The target was the head-to-tail adaptor from Ruthgordonvirinae.

Target sequence: MTKGGRVTITPNDLAEFTGGQVDPDAPGVQRLIDGALDVIRTYCGWHVLGEIRETLTLNGSGLKDQELPTTHVVEVHEVVEDGELVPSTAYRWSADGALRKRVGVWLDEFRAVEVTLTHGFERQADVELVALQLASRIAANPLGLRNEAVGAMTFGHGGSGVMLLDDEYVRLDPFRAVV

Starting binder sequence: MDFDRPTIKELREWLNENADKMTKEEMREAYDHFSKVFKAQGLDLEEKRQWRNIEAFFYRRGIRR

All structures and effects described here were predicted by computation, and none was measured.

## Mutant 1

The starting binder served as the first template, the best design so far. The replacement p.Arg12Glu, in helix 1, altered an arginine that lay against target Gly62 and Leu63 and formed a salt bridge with target Asp108. For this variant, binding was expected to be far weaker than the template's. No reliable pose emerged, probably because charge reversal turned attraction to Asp108 into repulsion.

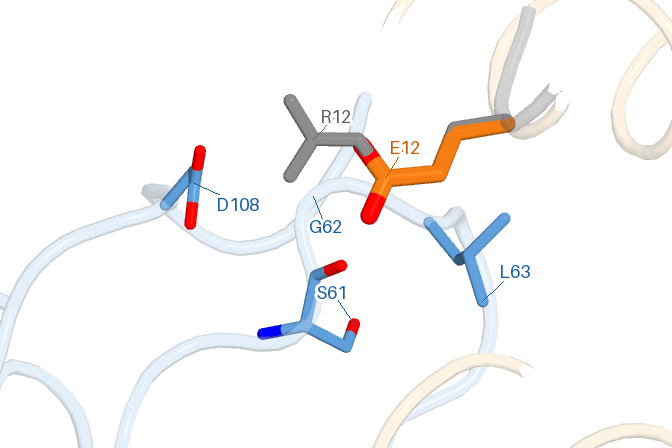
p.Arg12Glu overlaid on the template's pose near target Gly62, Leu63 and Asp108, with the old side chain gray, the new one orange and target residues blue. In every panel, a dashed line is a polar contact in that particular model; the text counts only contacts that most of the models share.

## Mutant 2

Binder Asn16, in helix 1, touched target Leu63 and hydrogen-bonded to the target backbone at Lys64. Introduced into the template, p.Asn16Tyr produced a large loss in predicted binding. The binder could not be placed with confidence. Tyrosine may have been too bulky to reproduce the short amide's bond.

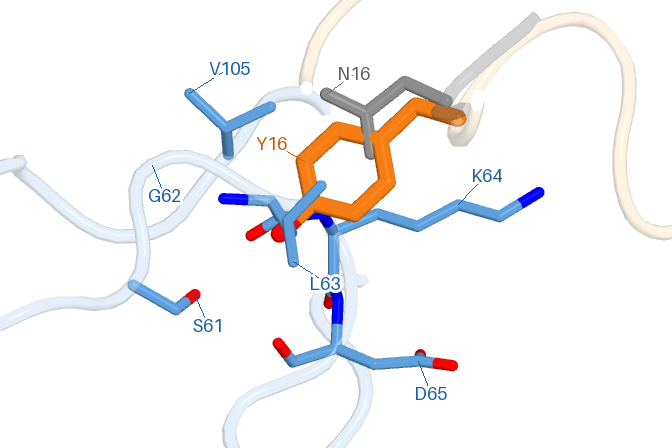
p.Asn16Tyr overlaid on the template's pose near target Leu63 and Lys64.

## Mutant 3

The replacement p.Arg61Glu changed a helix 3 arginine that paired with target Asp65 and Glu67, although it also lay near target Arg100. The modelled result was a loss in affinity. The pose became uncertain, suggesting that repulsion from two carboxylates outweighed any attraction to Arg100.

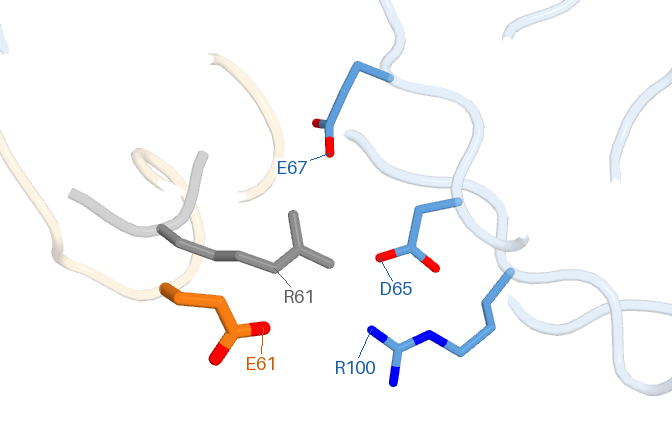
p.Arg61Glu with target Asp65, Glu67 and Arg100.

## Mutant 4

Binder Glu46, in helix 3, sat near the like charge of target Asp108. For the p.Glu46Asp variant, binding was expected to be stronger than the template's. Asp46 only grazed target Phe110, and binder Arg60 gained a hydrogen bond to the target backbone at Thr70. Shortening the side chain plausibly eased the repulsion. This mutant became the template.

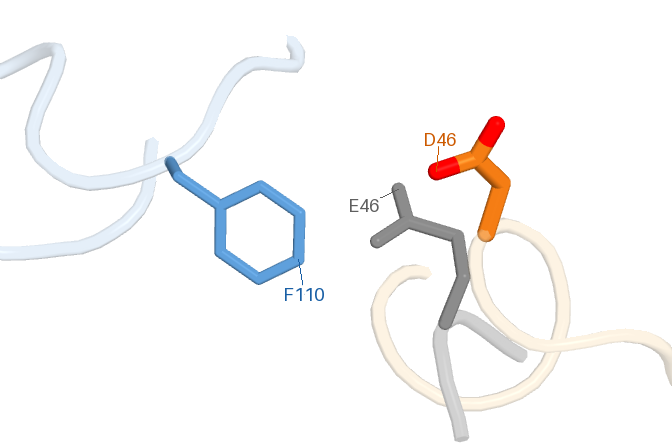
p.Glu46Asp with target Phe110.

## Mutant 5

Binder Ala56, in helix 3, rested against target Glu67. In the template, p.Ala56Gln produced a gain in predicted binding and was carried forward. Gln56 kept that contact and hydrogen-bonded to the target backbone at Ala177 and Val179, which binder Tyr59 now also touched. Reaching the target's C-terminal tail apparently outweighed the loss of binder Arg60's salt bridge to target Glu67 and contact with target Gly97.

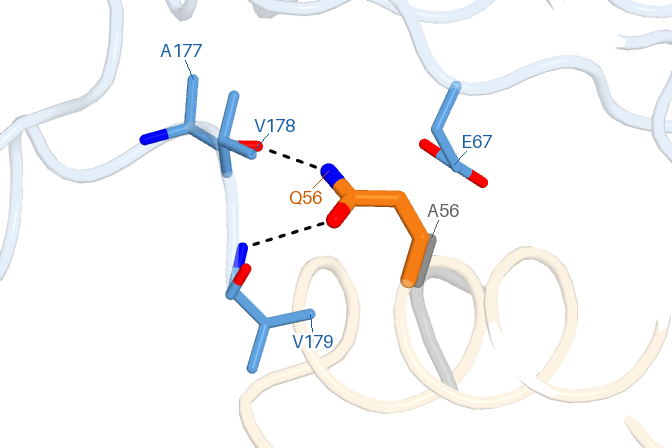
p.Ala56Gln with target Glu67, Ala177, Val178 and Val179.

## Mutant 6

This mutant combined p.Asp20Glu and p.Asn53Leu. Binder Asp20, in helix 1, formed salt bridges with target Lys64 and Arg100, while Asn53, in helix 3, hydrogen-bonded to the backbone of target Gly60 and touched target Ser61. Computed affinity fell sharply, and no dependable pose was found. Leucine could not supply the hydrogen bond, and the longer glutamate may have misaligned the salt bridges, but these effects could not be separated.

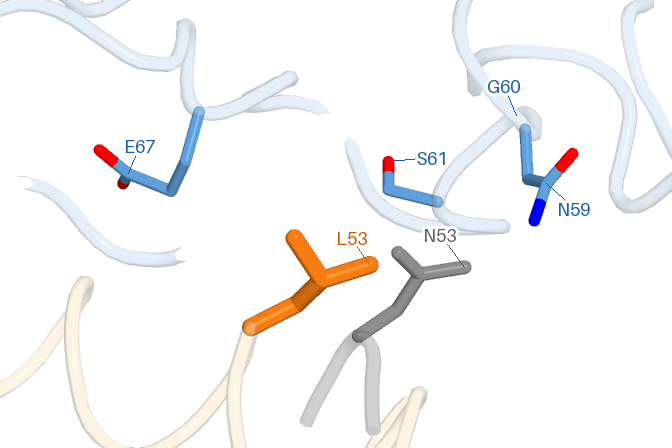
p.Asn53Leu with target Asn59, Gly60, Ser61 and Glu67.

## Mutant 7

Binder Ile8, in helix 1, had no consistent contact with the target. For the p.Ile8Leu variant, binding was expected to exceed the template's, and the replacement was retained. Leu8 likewise made no lasting contact. Binder Arg12 gained a hydrogen bond to the backbone of target Gly62, while binder Gln50 lost one to target Asp108. This exchange did not clearly explain the gain.

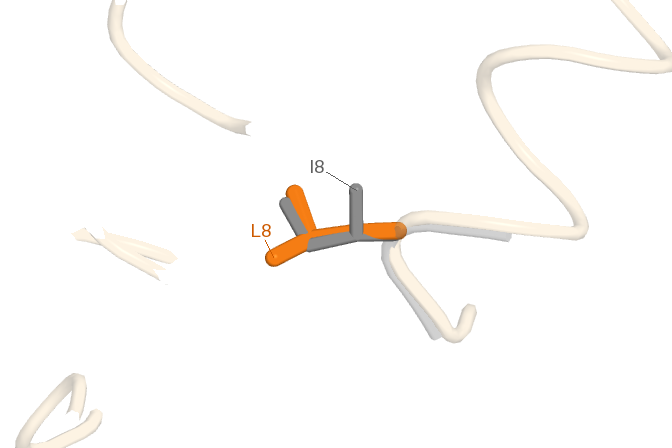
p.Ile8Leu, with no target residue near enough to be drawn.

## Mutant 8

Binder Arg65, the terminal loop residue, lay against target Val179. Introducing p.Arg65Met produced essentially no net change in predicted binding, so the template was kept. Methionine preserved the contact, suggesting that it needed no charge. Binder Arg52 and Tyr59 lost contact with target Val179 and Val178, respectively.

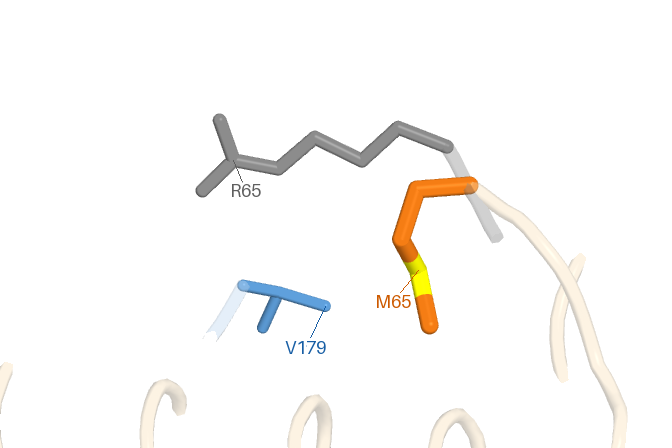
p.Arg65Met with target Val179.

## Mutant 9

The replacement p.Tyr59His altered a helix 3 ring that covered the target's tail from Arg176 to Val179. The modelled result was a large loss in affinity. His59 reached only Val178 and Val179, and binder Arg52 lost its packing and backbone hydrogen bond at Val179. The smaller, more polar ring probably held the tail less well, despite new contacts elsewhere, including a restored salt bridge from binder Arg60 to target Glu67.

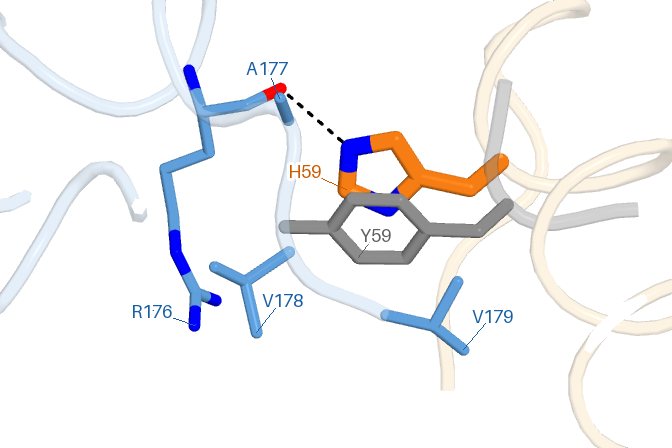
p.Tyr59His with target Arg176, Ala177, Val178 and Val179.

## Mutant 10

Binder Arg60, in helix 3, contacted target Glu67 and Ala177 and hydrogen-bonded to the target backbone at Leu68, Thr70 and Asp96. For the p.Arg60Met variant, binding was expected to be much weaker than the template's. No convincing pose remained. Methionine is long but lacks the guanidinium donors that likely anchored this site.

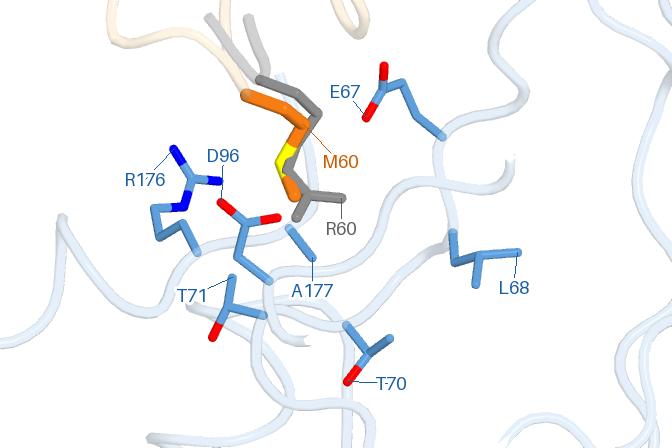
p.Arg60Met with target Glu67, Leu68, Thr70, Asp96 and Ala177.

## Mutant 11

Here p.Arg12Leu was paired with p.Phe57Met. Binder Arg12 engaged target Gly62, Leu63 and Asp108, and Phe57, in helix 3, also pressed on Leu63. Together the replacements produced a large loss in predicted binding, leaving the pose unresolved. Removal of the positive charge was a plausible cause, consistent with mutant 1, but loss of the aromatic ring may also have mattered.

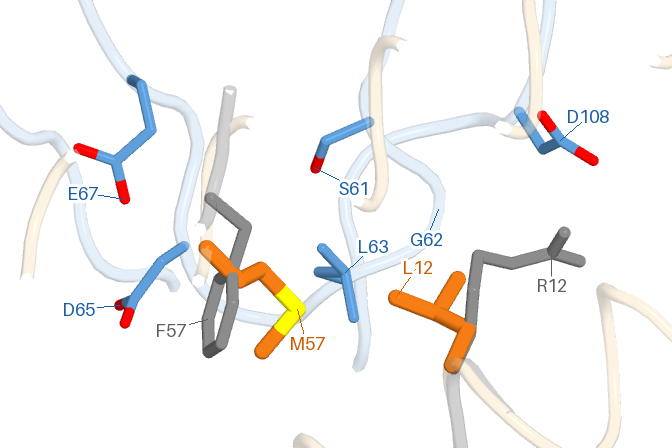
p.Arg12Leu and p.Phe57Met overlaid on the template's pose near target Gly62, Leu63 and Asp108.

## Mutant 12

The replacements p.Tyr59Ala and p.Arg60Ile changed the ring on the target's tail and the adjacent arginine bonded to the target backbone. Computed affinity dropped steeply, with no trustworthy placement of the binder. Alanine offered little packing surface and isoleucine no side-chain donors, so either could have been responsible.

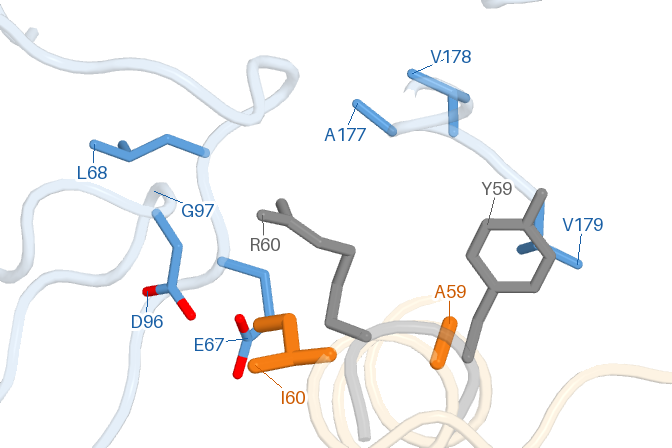
p.Tyr59Ala and p.Arg60Ile overlaid on the template's pose near target Glu67, Leu68, Asp96 and Ala177 to Val179.

## Mutant 13

This mutant joined p.Asn16Tyr with p.Tyr59Trp. Binder Asn16 held target Leu63 and Lys64, and Tyr59 lay along the target's tail. Binding was expected to be far weaker than the template's, and no reliable pose emerged. Because p.Asn16Tyr alone had a similar effect in mutant 2, tryptophan's contribution remained unknown.

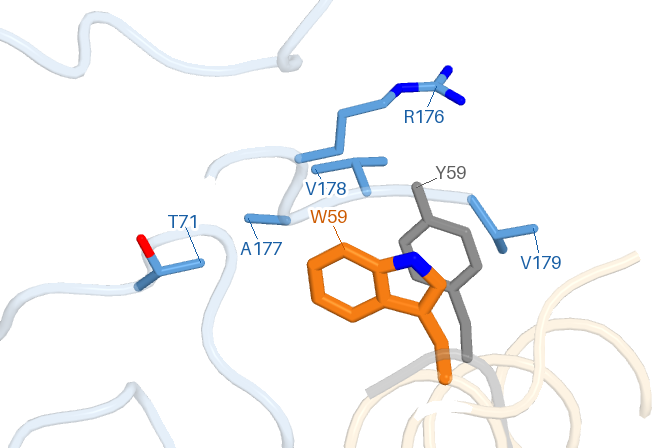
p.Tyr59Trp overlaid on the template's pose near target Thr71 and Arg176 to Val179.

## Mutant 14

Binder Arg49, in helix 3, contacted target Asn59, Asp108, Glu109 and Phe110, making both a salt bridge and a backbone hydrogen bond with Asp108. Introduced into the template, p.Arg49His produced a large loss in predicted binding. His49 touched only Phe110, which binder Leu45 no longer reached. Shorter and mostly neutral, histidine probably could not span this acidic loop, although binder Gln50 regained its bond to Asp108.

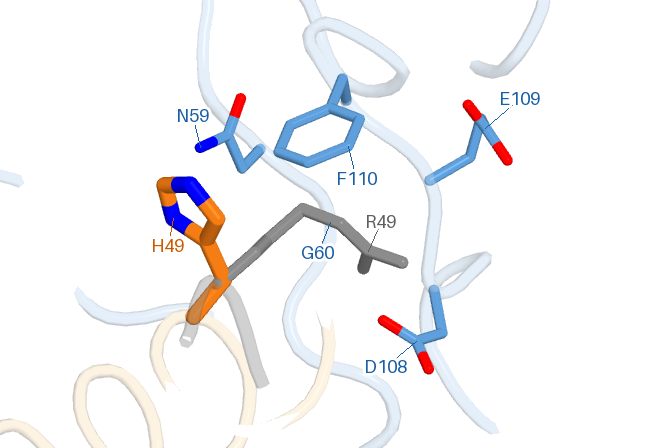
p.Arg49His with target Asn59, Asp108, Glu109 and Phe110.

## Mutant 15

The replacements p.Arg12Lys and p.Arg64Leu were made together. Binder Arg12 engaged target Gly62, Leu63 and Asp108, whereas Arg64, in helix 3, merely brushed target Asp173 and Arg176. The modelled result was a gain in affinity, and this mutant became the template. Lys12 kept the packing and salt bridge but not the backbone bond to Gly62, and Leu64 settled against target Pro174. Binder Tyr59 gained a bond to the backbone of Arg176, while binder Arg52 stopped packing against target Val179. A conserved charge plus a new nonpolar contact could explain the gain, though neither replacement was tested alone.

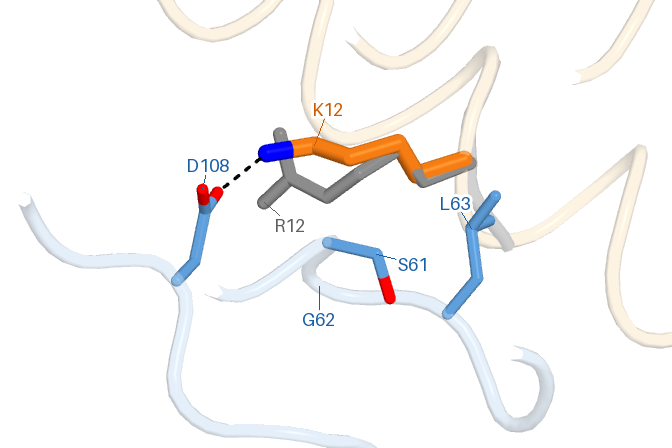
p.Arg12Lys with target Gly62, Leu63 and Asp108.

## Mutant 16

Binder Trp51, in helix 3, made no persistent contact with the target. For the p.Trp51Phe variant, binding was expected to be weaker than the template's. Phe51 made none either, so the contacts did not explain the loss.

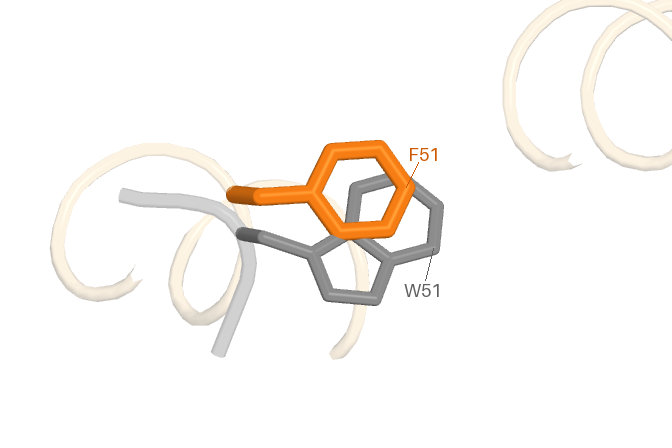
p.Trp51Phe, with no target residue near enough to be drawn.

## Final design

Mutant 15 was the best design overall, carrying p.Ile8Leu, p.Arg12Lys, p.Glu46Asp, p.Ala56Gln and p.Arg64Leu. Its interface was modelled with confidence, and its predicted binding far exceeded the starting binder's.

Final binder sequence: MDFDRPTLKELKEWLNENADKMTKEEMREAYDHFSKVFKAQGLDLDEKRQWRNIEQFFYRRGILR

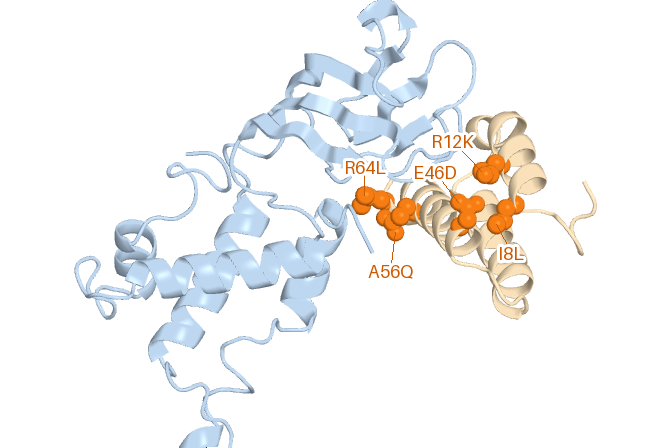
The final complex, with the target pale blue, the binder pale orange and side chains differing from the start as orange spheres.

The predictions favored positive binder side chains facing the target's carboxylates: lysine or arginine at position 12 and arginine at 49 for Asp108, and arginine at 61 for Asp65. They also favored hydrogen bonds to exposed target backbone from binder Asn16 and Arg60. Binder Asp20, Asn53 and Phe57 kept their contacts but were never tested individually.

Along the target's C-terminal region, the preferred binder had tyrosine at 59, glutamine at 56 and, less certainly, leucine at 64. Gln56 ended up against target Val178 without its earlier hydrogen bonds. Aspartate was preferred to glutamate at binder position 46, although it finally lay near target Glu109. Away from the interface, leucine at 8 and tryptophan at 51 were favored for unclear reasons.

The predictions argued against glutamate at binder positions 12 or 61, a bulky ring at 16, histidine at 49 or 59, and nonpolar side chains at 60.